Changing a nanobody's interface with a GIY-YIG domain-containing protein

The surface this nanobody covers on its target, a GIY-YIG domain-containing protein, runs from the N-terminus across a patch of beta strands to the neighboring helices. Nobody measured binding here; all structures and outcomes are computed predictions.

Target sequence: MPDKHNLTNSNVNQKVKEQIGVYKLYNSHGGPVRYVGMSDNVKDRLKNHTNDYSYFEVNYCQSERDAYERQGQLFHQHGGKEKLDNKRHPPRPHKRVKCPGCGIHE

Starting nanobody: QVQLVESGGGLVQVGGSLRLSCVVSGSIDGLDLMGWYRQAPGKRREMVADIFLSSSTYYAGSVKGRFTISRDNAKKTSYLQMNNVKPEDTGVYYCRLQNFDEYWGQGTQVTVSS

Folding the sequences together gives this model.
Amino acid sequence: MPDKHNLTNSNVNQKVKEQIGVYKLYNSHGGPVRYVGMSDNVKDRLKNHTNDYSYFEVNYCQSERDAYERQGQLFHQHGGKEKLDNKRHPPRPHKRVKCPGCGIHE
Amino acid sequence: QVQLVESGGGLVQVGGSLRLSCVVSGSIDGLDLMGWYRQAPGKRREMVADIFLSSSTYYAGSVKGRFTISRDNAKKTSYLQMNNVKPEDTGVYYCRLQNFDEYWGQGTQVTVSS
Repeated sequence: MPDKHNLTNSNVNQKVKEQIGVYKLYNSHGGPVRYVGMSDNVKDRLKNHTNDYSYFEVNYCQSERDAYERQGQLFHQHGGKEKLDNKRHPPRPHKRVKCPGCGIHE
Repeated sequence: QVQLVESGGGLVQVGGSLRLSCVVSGSIDGLDLMGWYRQAPGKRREMVADIFLSSSTYYAGSVKGRFTISRDNAKKTSYLQMNNVKPEDTGVYYCRLQNFDEYWGQGTQVTVSS
């Protein structure tokens, strides 16, 4: 059966690549997504979350734009800041990139 | 040892429908992201649709509203329902699995005839 991955420094160091991507964080194996993020180095970024969350998914992306667009879609699909631990809408990498999940003009 | 096997490709008329399936077999370290890509002759391989373990989806703009990706985790299978197909949908369709590594199927030909 496919499972979410244990979010530990050992597991991340062993298995996650230093690549641009998006990630999802969980508190429980069967629970909802709690946090949606992106980074130009998801390996390093996931290690910053090991004390706060227990499980993760990671997906590598082709560019900063691709990662932000995927992050934006995921953020809204999982209920936005109302449902997620994200304190605000994910920030754009620059002004020309737009969130595909909403009409924010920033 | 991991294998991705596509099925369901073939000839379909413009405006018609086709359903592709991809079954994952072998020992795998997760089904984090399953997806479909396509490549037309002389073109680069492009993303068509992705489906996350959470069943969240992401589509290329050119197929949004016409194609639907779904998954059955118990069967380790993803599906691509292609509706209202157009000539530009012609190509080899590859299923993709991404967990910590990336895996590809061998591809299945879809040909849209007028």

Numbering is sequential along each chain, not an antibody scheme. At the start, the binder's CDR1 loop sits by target Pro2 and His5, CDR2 reaches from the strands to the helix carrying target Arg70, and CDR3 lies around target Val16 and Val58.

What S56G does, basically, is boost predicted binding a lot. In CDR2, Ser56 hydrogen-bonds to target His78, whereas glycine only grazes target Leu74 and Gln77. However, binder Ser54 gains a hydrogen bond to target Tyr26, and binder Tyr58 to target Glu69. Glycine's flexibility may let the loop settle better. This becomes the running best.

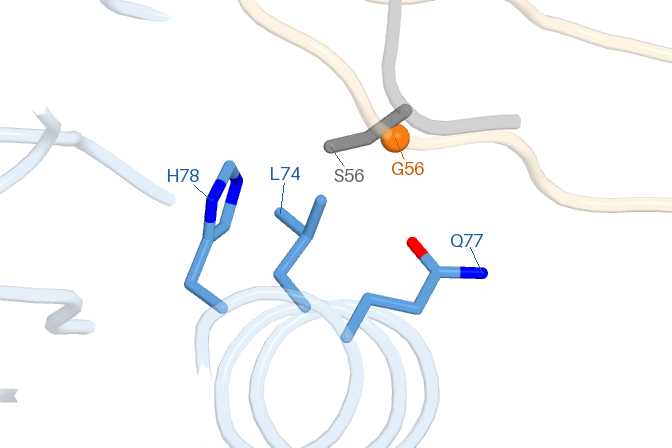
S56G beside target Leu74, Gln77 and His78, with the old side chain gray, the new one orange and target residues blue. Each close-up shows one of several predicted models, with close polar atoms joined by dashes; the text counts only contacts that most of the models share.

The short version for L31I+Y58F: likely better binding. CDR1 position 31 rests against target Pro2 either way. In CDR2, Phe58 gives up tyrosine's contact with target Glu69, keeps target Arg70 and Gln73, and adds target Leu74. A purely hydrophobic ring plausibly suits that leucine, though neither change is tested alone. Both carry forward.

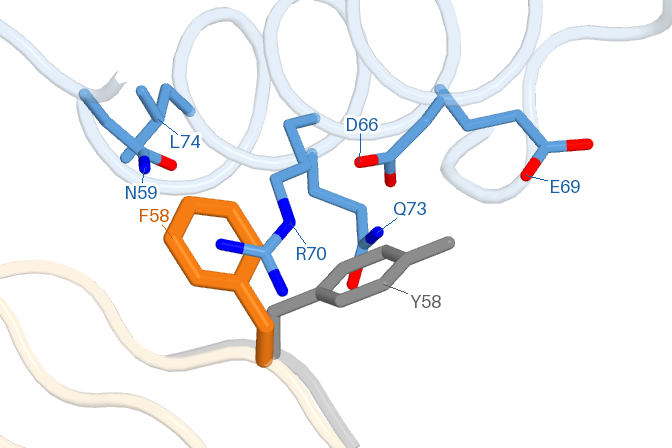
Y58F with target Glu69, Arg70, Gln73 and Leu74.

Versus the running best, F100W is predicted to bind far worse. CDR3's Phe100 nestles among target His5, Lys15, Val16, Phe56 and Val58. With tryptophan, the binder cannot be placed reliably, which suggests the larger ring overfills this pocket. Phe100 stays.

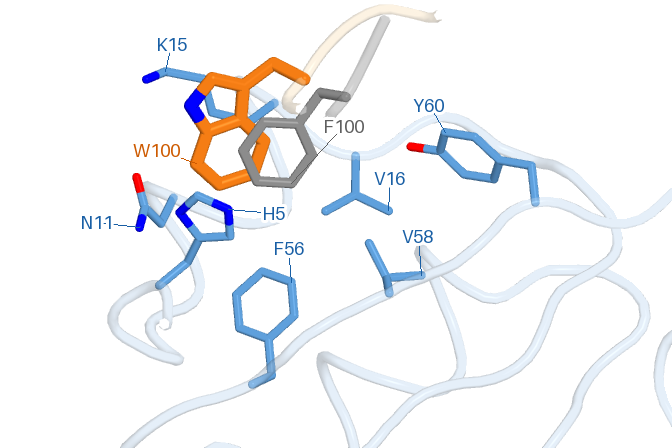
F100W among target His5, Lys15, Val16, Phe56 and Val58.

Carrying D32Q+D101Y, the binder is expected to attach much less firmly. CDR1's Asp32 hydrogen-bonds to target His5 and the backbone of target Val58, while CDR3's Asp101 forms a salt bridge with target Lys17. No convincing complex emerges after the swap. Losing either carboxylate could be responsible, and both changes are dropped.

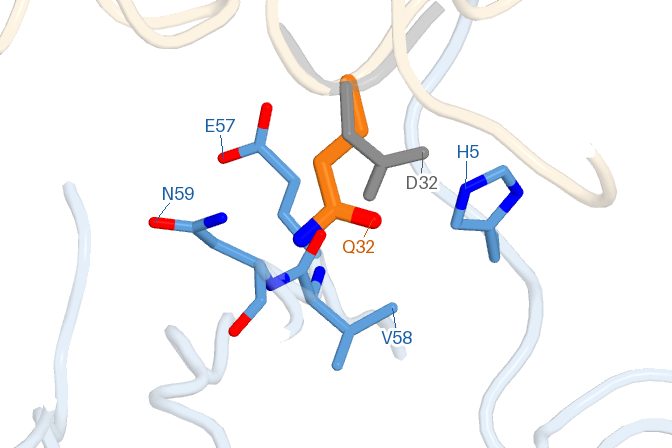
D32Q laid onto the earlier design's pose, near target His5, Glu57, Val58 and Asn59.

Variant F52Y+T57S is predicted to lower affinity. In CDR2, Phe52 lies against target Lys24, Glu57, Asn59 and Leu74. Tyrosine gains a hydrogen bond to target Arg70 but stops packing against target Lys24 and Glu57. The backbone hydrogen bond of binder position 57 also moves from target Gln77 to Gln73. The new polar contact may not repay the lost packing, and neither change is kept.

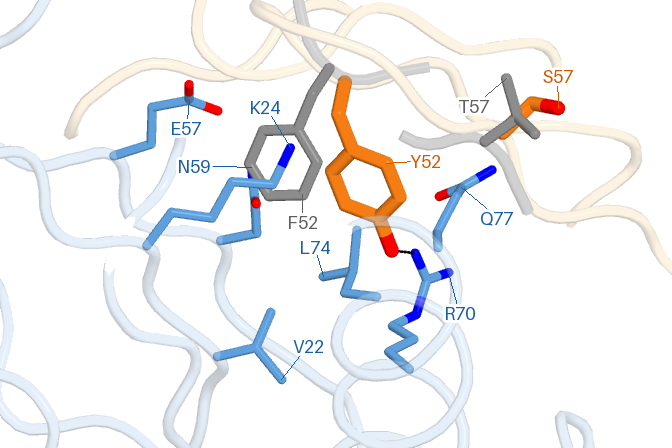
F52Y+T57S with target Lys24, Glu57, Asn59, Arg70, Leu74 and Gln77.

What F58V does is sharply reduce predicted binding. Valine still touches target Arg70, Gln73 and Leu74, as the ring does. Elsewhere, though, binder Asp32 loses contact with target Val58, and binder Arg96 ends up near the likewise positive target Arg70. The shorter side chain perhaps lets the whole nanobody shift unfavorably, despite some new hydrogen bonds. The binder keeps Phe58.

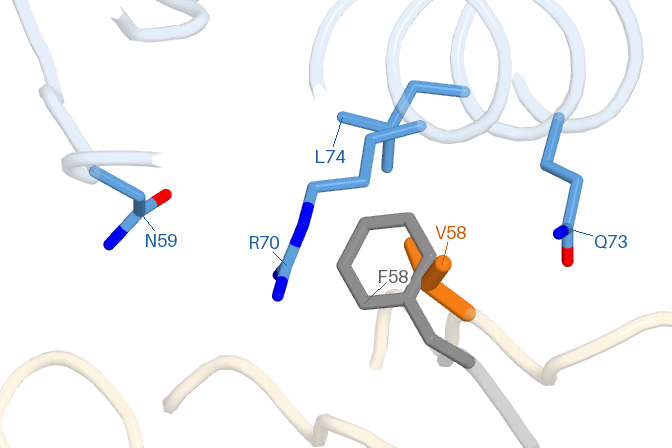
F58V beside target Asn59, Arg70, Gln73 and Leu74.

The short version for F100L+D101E: likely much worse binding. The complex becomes too uncertain to read new contacts from. Leucine may underfill the pocket by target Val16 and Phe56, or the longer glutamate may pair poorly with target Lys17. This design cannot separate the two, and it is set aside.

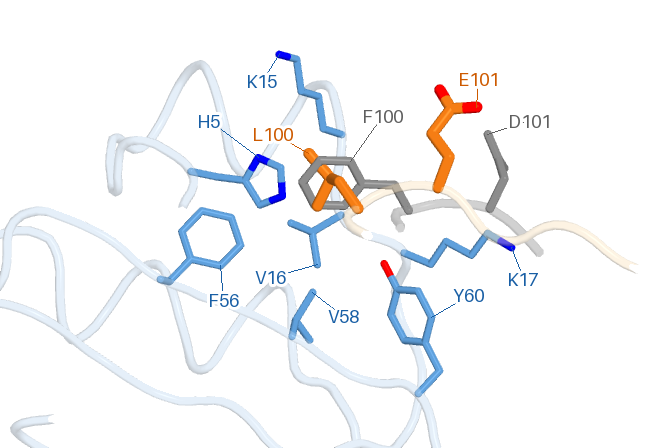
F100L+D101E with target His5, Val16, Lys17 and Phe56.

Against the running best, G30F binds far worse in the prediction. CDR1's Gly30 only brushes target Pro2, yet phenylalanine there leaves no dependable binding position. The contacts don't explain this; the loop may need glycine's small size or backbone freedom. Gly30 stays.

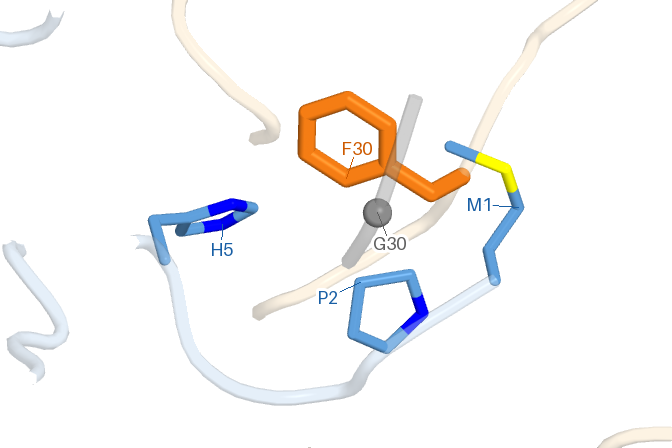
G30F near target Met1, Pro2 and His5.

With D50E+F100L, the binder is expected to hold on far less firmly. CDR2's Asp50 forms a salt bridge with target Arg70, and glutamate keeps that charge, but the variant finds no credible fit. This is another poor design containing F100L, which casts suspicion on losing the ring without proving it. Neither change is kept.

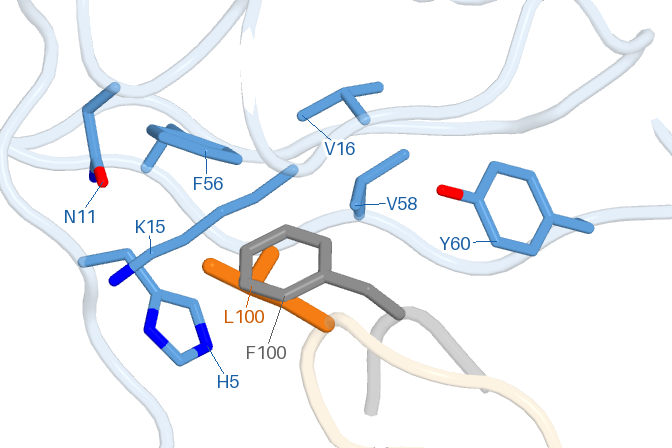
F100L among target His5, Lys15, Val16, Phe56 and Val58.

Variant F52W+S55F is modelled as strongly affinity-lowering. Both CDR2 positions meet target Lys24, Phe52 by packing and Ser55 through a backbone hydrogen bond. With both enlarged, no trustworthy arrangement appears, possibly because of crowding. The running best stands.

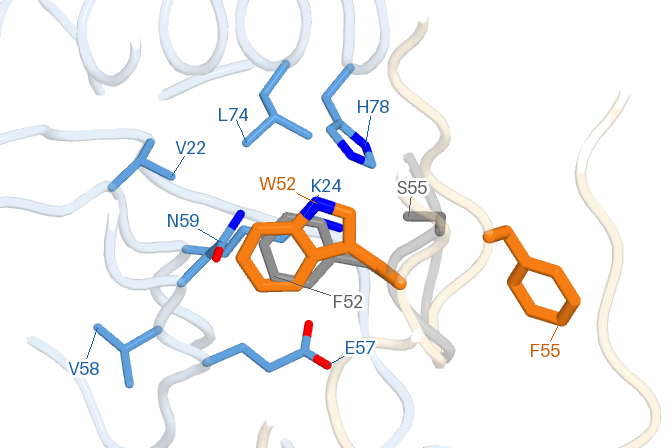
F52W+S55F with target Lys24, Glu57, Asn59, Leu74 and His78.

What D50E+F52T does, basically, is leave predicted binding about where it was. Binder Glu50 keeps the salt bridge to target Arg70. Binder Thr52 trades the ring's broad packing for a hydrogen bond to target Lys24, while binder Ser54 loses its own bond to that lysine. So the ring is replaceable, at least in this pairing, but with no clear gain the design is not adopted.

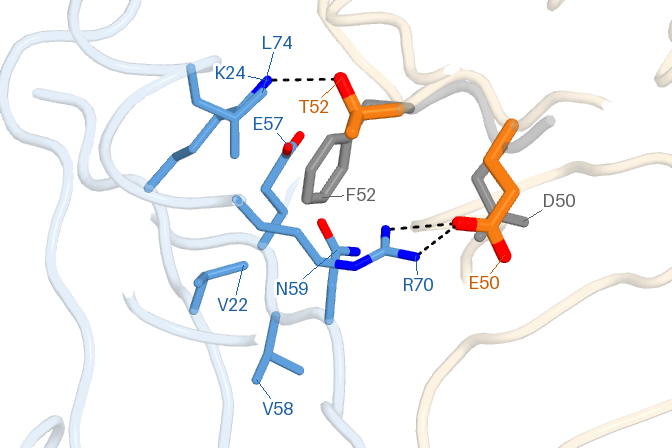
D50E+F52T with target Lys24, Glu57, Asn59, Arg70 and Leu74.

The short version for S55Y: likely far worse binding. Binder Ser55 bonds to target Lys24 through its backbone, which tyrosine could also do in principle, yet the variant has no reliable placement. Together with the design containing S55F, this suggests an aromatic ring fits this turn poorly. Ser55 stays.

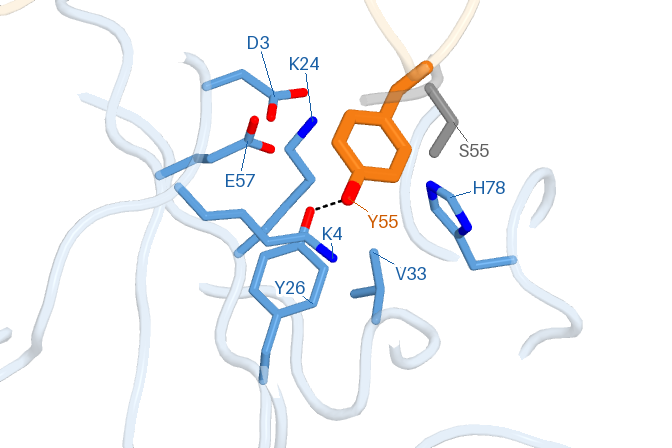
S55Y near target Lys24, Tyr26, Glu57 and His78.

Compared with the running best, S54I+N99F is computed to bind much worse. CDR2's Ser54 hydrogen-bonds to target Lys24, Tyr26 and Glu57, while CDR3's Asn99 hardly reaches target Tyr60. The new contacts are uncertain. Isoleucine has no hydroxyl for that polar cluster, a plausible cause, but bulk at binder position 99 could also hurt. Both changes are dropped.

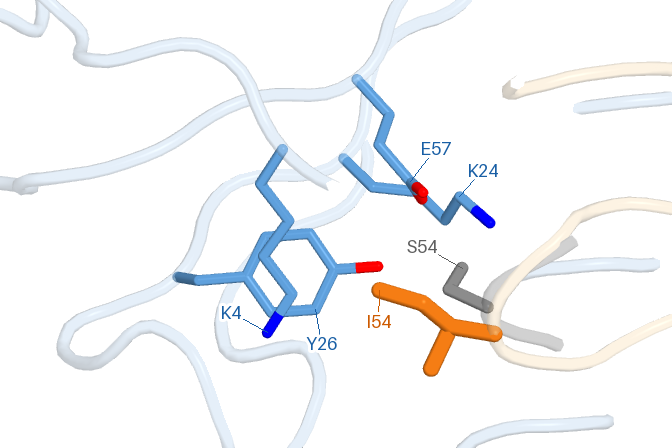
S54I beside target Lys4, Lys24, Tyr26 and Glu57.

Carrying Q98W, the binder is predicted to attach far less firmly. CDR3's Gln98 hydrogen-bonds to target Asn59 and the backbone of target Val58 and Tyr60. Tryptophan gives no well-defined complex, probably because a bulky indole cannot replace an amide that both donates and accepts hydrogen bonds. Gln98 stays.

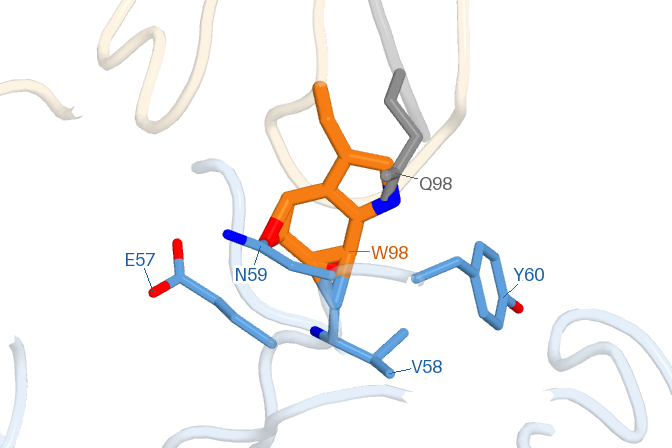
Q98W along target Glu57, Val58, Asn59 and Tyr60.

Variant I28L+N99G is predicted to enhance affinity. CDR1's Ile28 has no consistent contact, whereas leucine rests on target Pro2. CDR3's Gly99, like the asparagine, only skims the target. Elsewhere, binder Ser55 gains a hydrogen bond to target His78, although binder Asp32 comes close to the likewise negative target Glu57. The new packing or a more flexible CDR3 could explain the gain, and both changes join the running best.

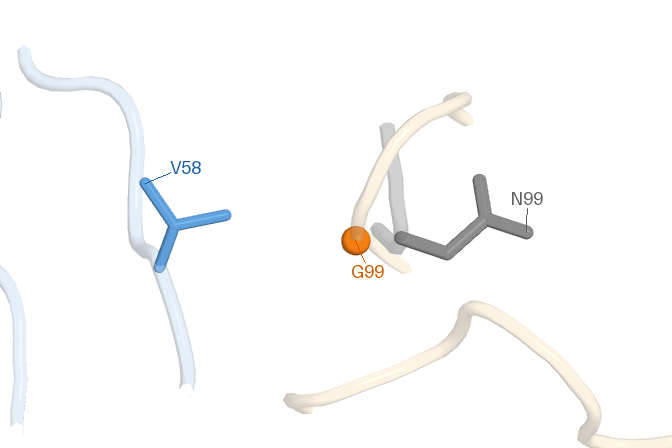
N99G next to target Val58.

What F52L does is cut predicted binding substantially. Binder Phe52 now packs against target Lys24, Glu57 and Leu74, while leucine makes only glancing contact with target Lys24, Asn59 and Leu74. Leucine seems to offer neither the ring's coverage nor the hydrogen bond threonine makes in D50E+F52T. Phe52 stays.

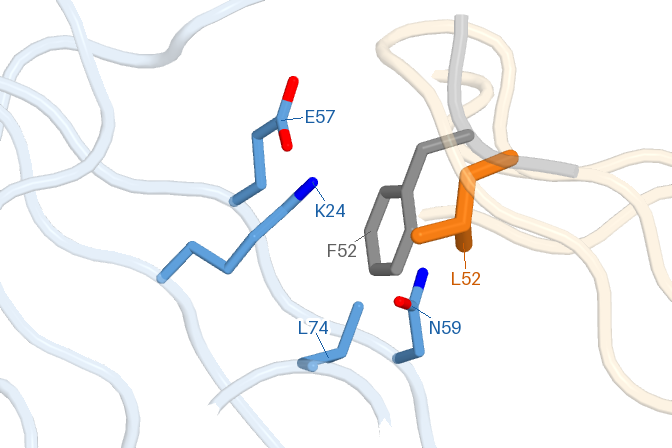
F52L with target Lys24, Glu57, Asn59 and Leu74.

The best design overall is I28L+L31I+S56G+Y58F+N99G, which has a confidently modelled interface and is predicted to bind far better than the start.

Final sequence: QVQLVESGGGLVQVGGSLRLSCVVSGSLDGIDLMGWYRQAPGKRREMVADIFLSSGTFYAGSVKGRFTISRDNAKKTSYLQMNNVKPEDTGVYYCRLQGFDEYWGQGTQVTVSS

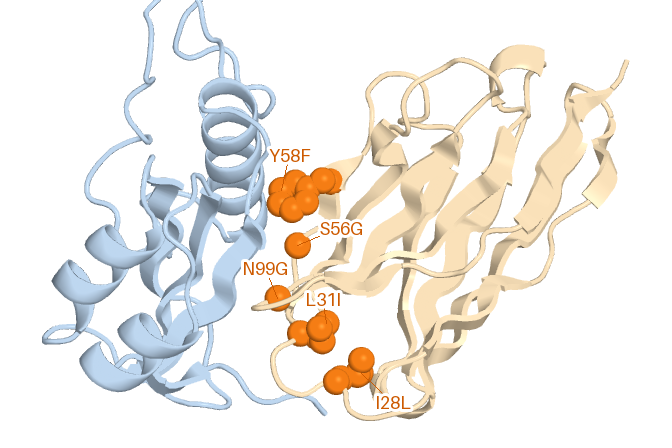
The whole final complex, with the target pale blue, the binder pale orange and side chains that differ from the start as orange spheres.

For this target, the predictions favor phenylalanine at binder position 100, in the pocket by target Val16 and Phe56, and at binder position 58, against the helix at target Arg70, Gln73 and Leu74. Binder position 52 also does well with phenylalanine, though threonine paired with Glu50 is comparable.

Around those rings, they favor keeping the binder's polar contacts: an acid at position 50 for target Arg70, Ser54 for target Lys24, Tyr26 and Glu57, and Gln98 for the strand around target Asn59. Binder Asp32 and Asp101 also look worth keeping, though as with Ser54 the evidence comes from paired changes. Glycine is favored at binder position 56, as is Leu28 together with Gly99. The main things to avoid on the binder are new or larger aromatics at positions 30, 55, 98 and 100, and swapping the rings at 52 or 58 for smaller aliphatic side chains.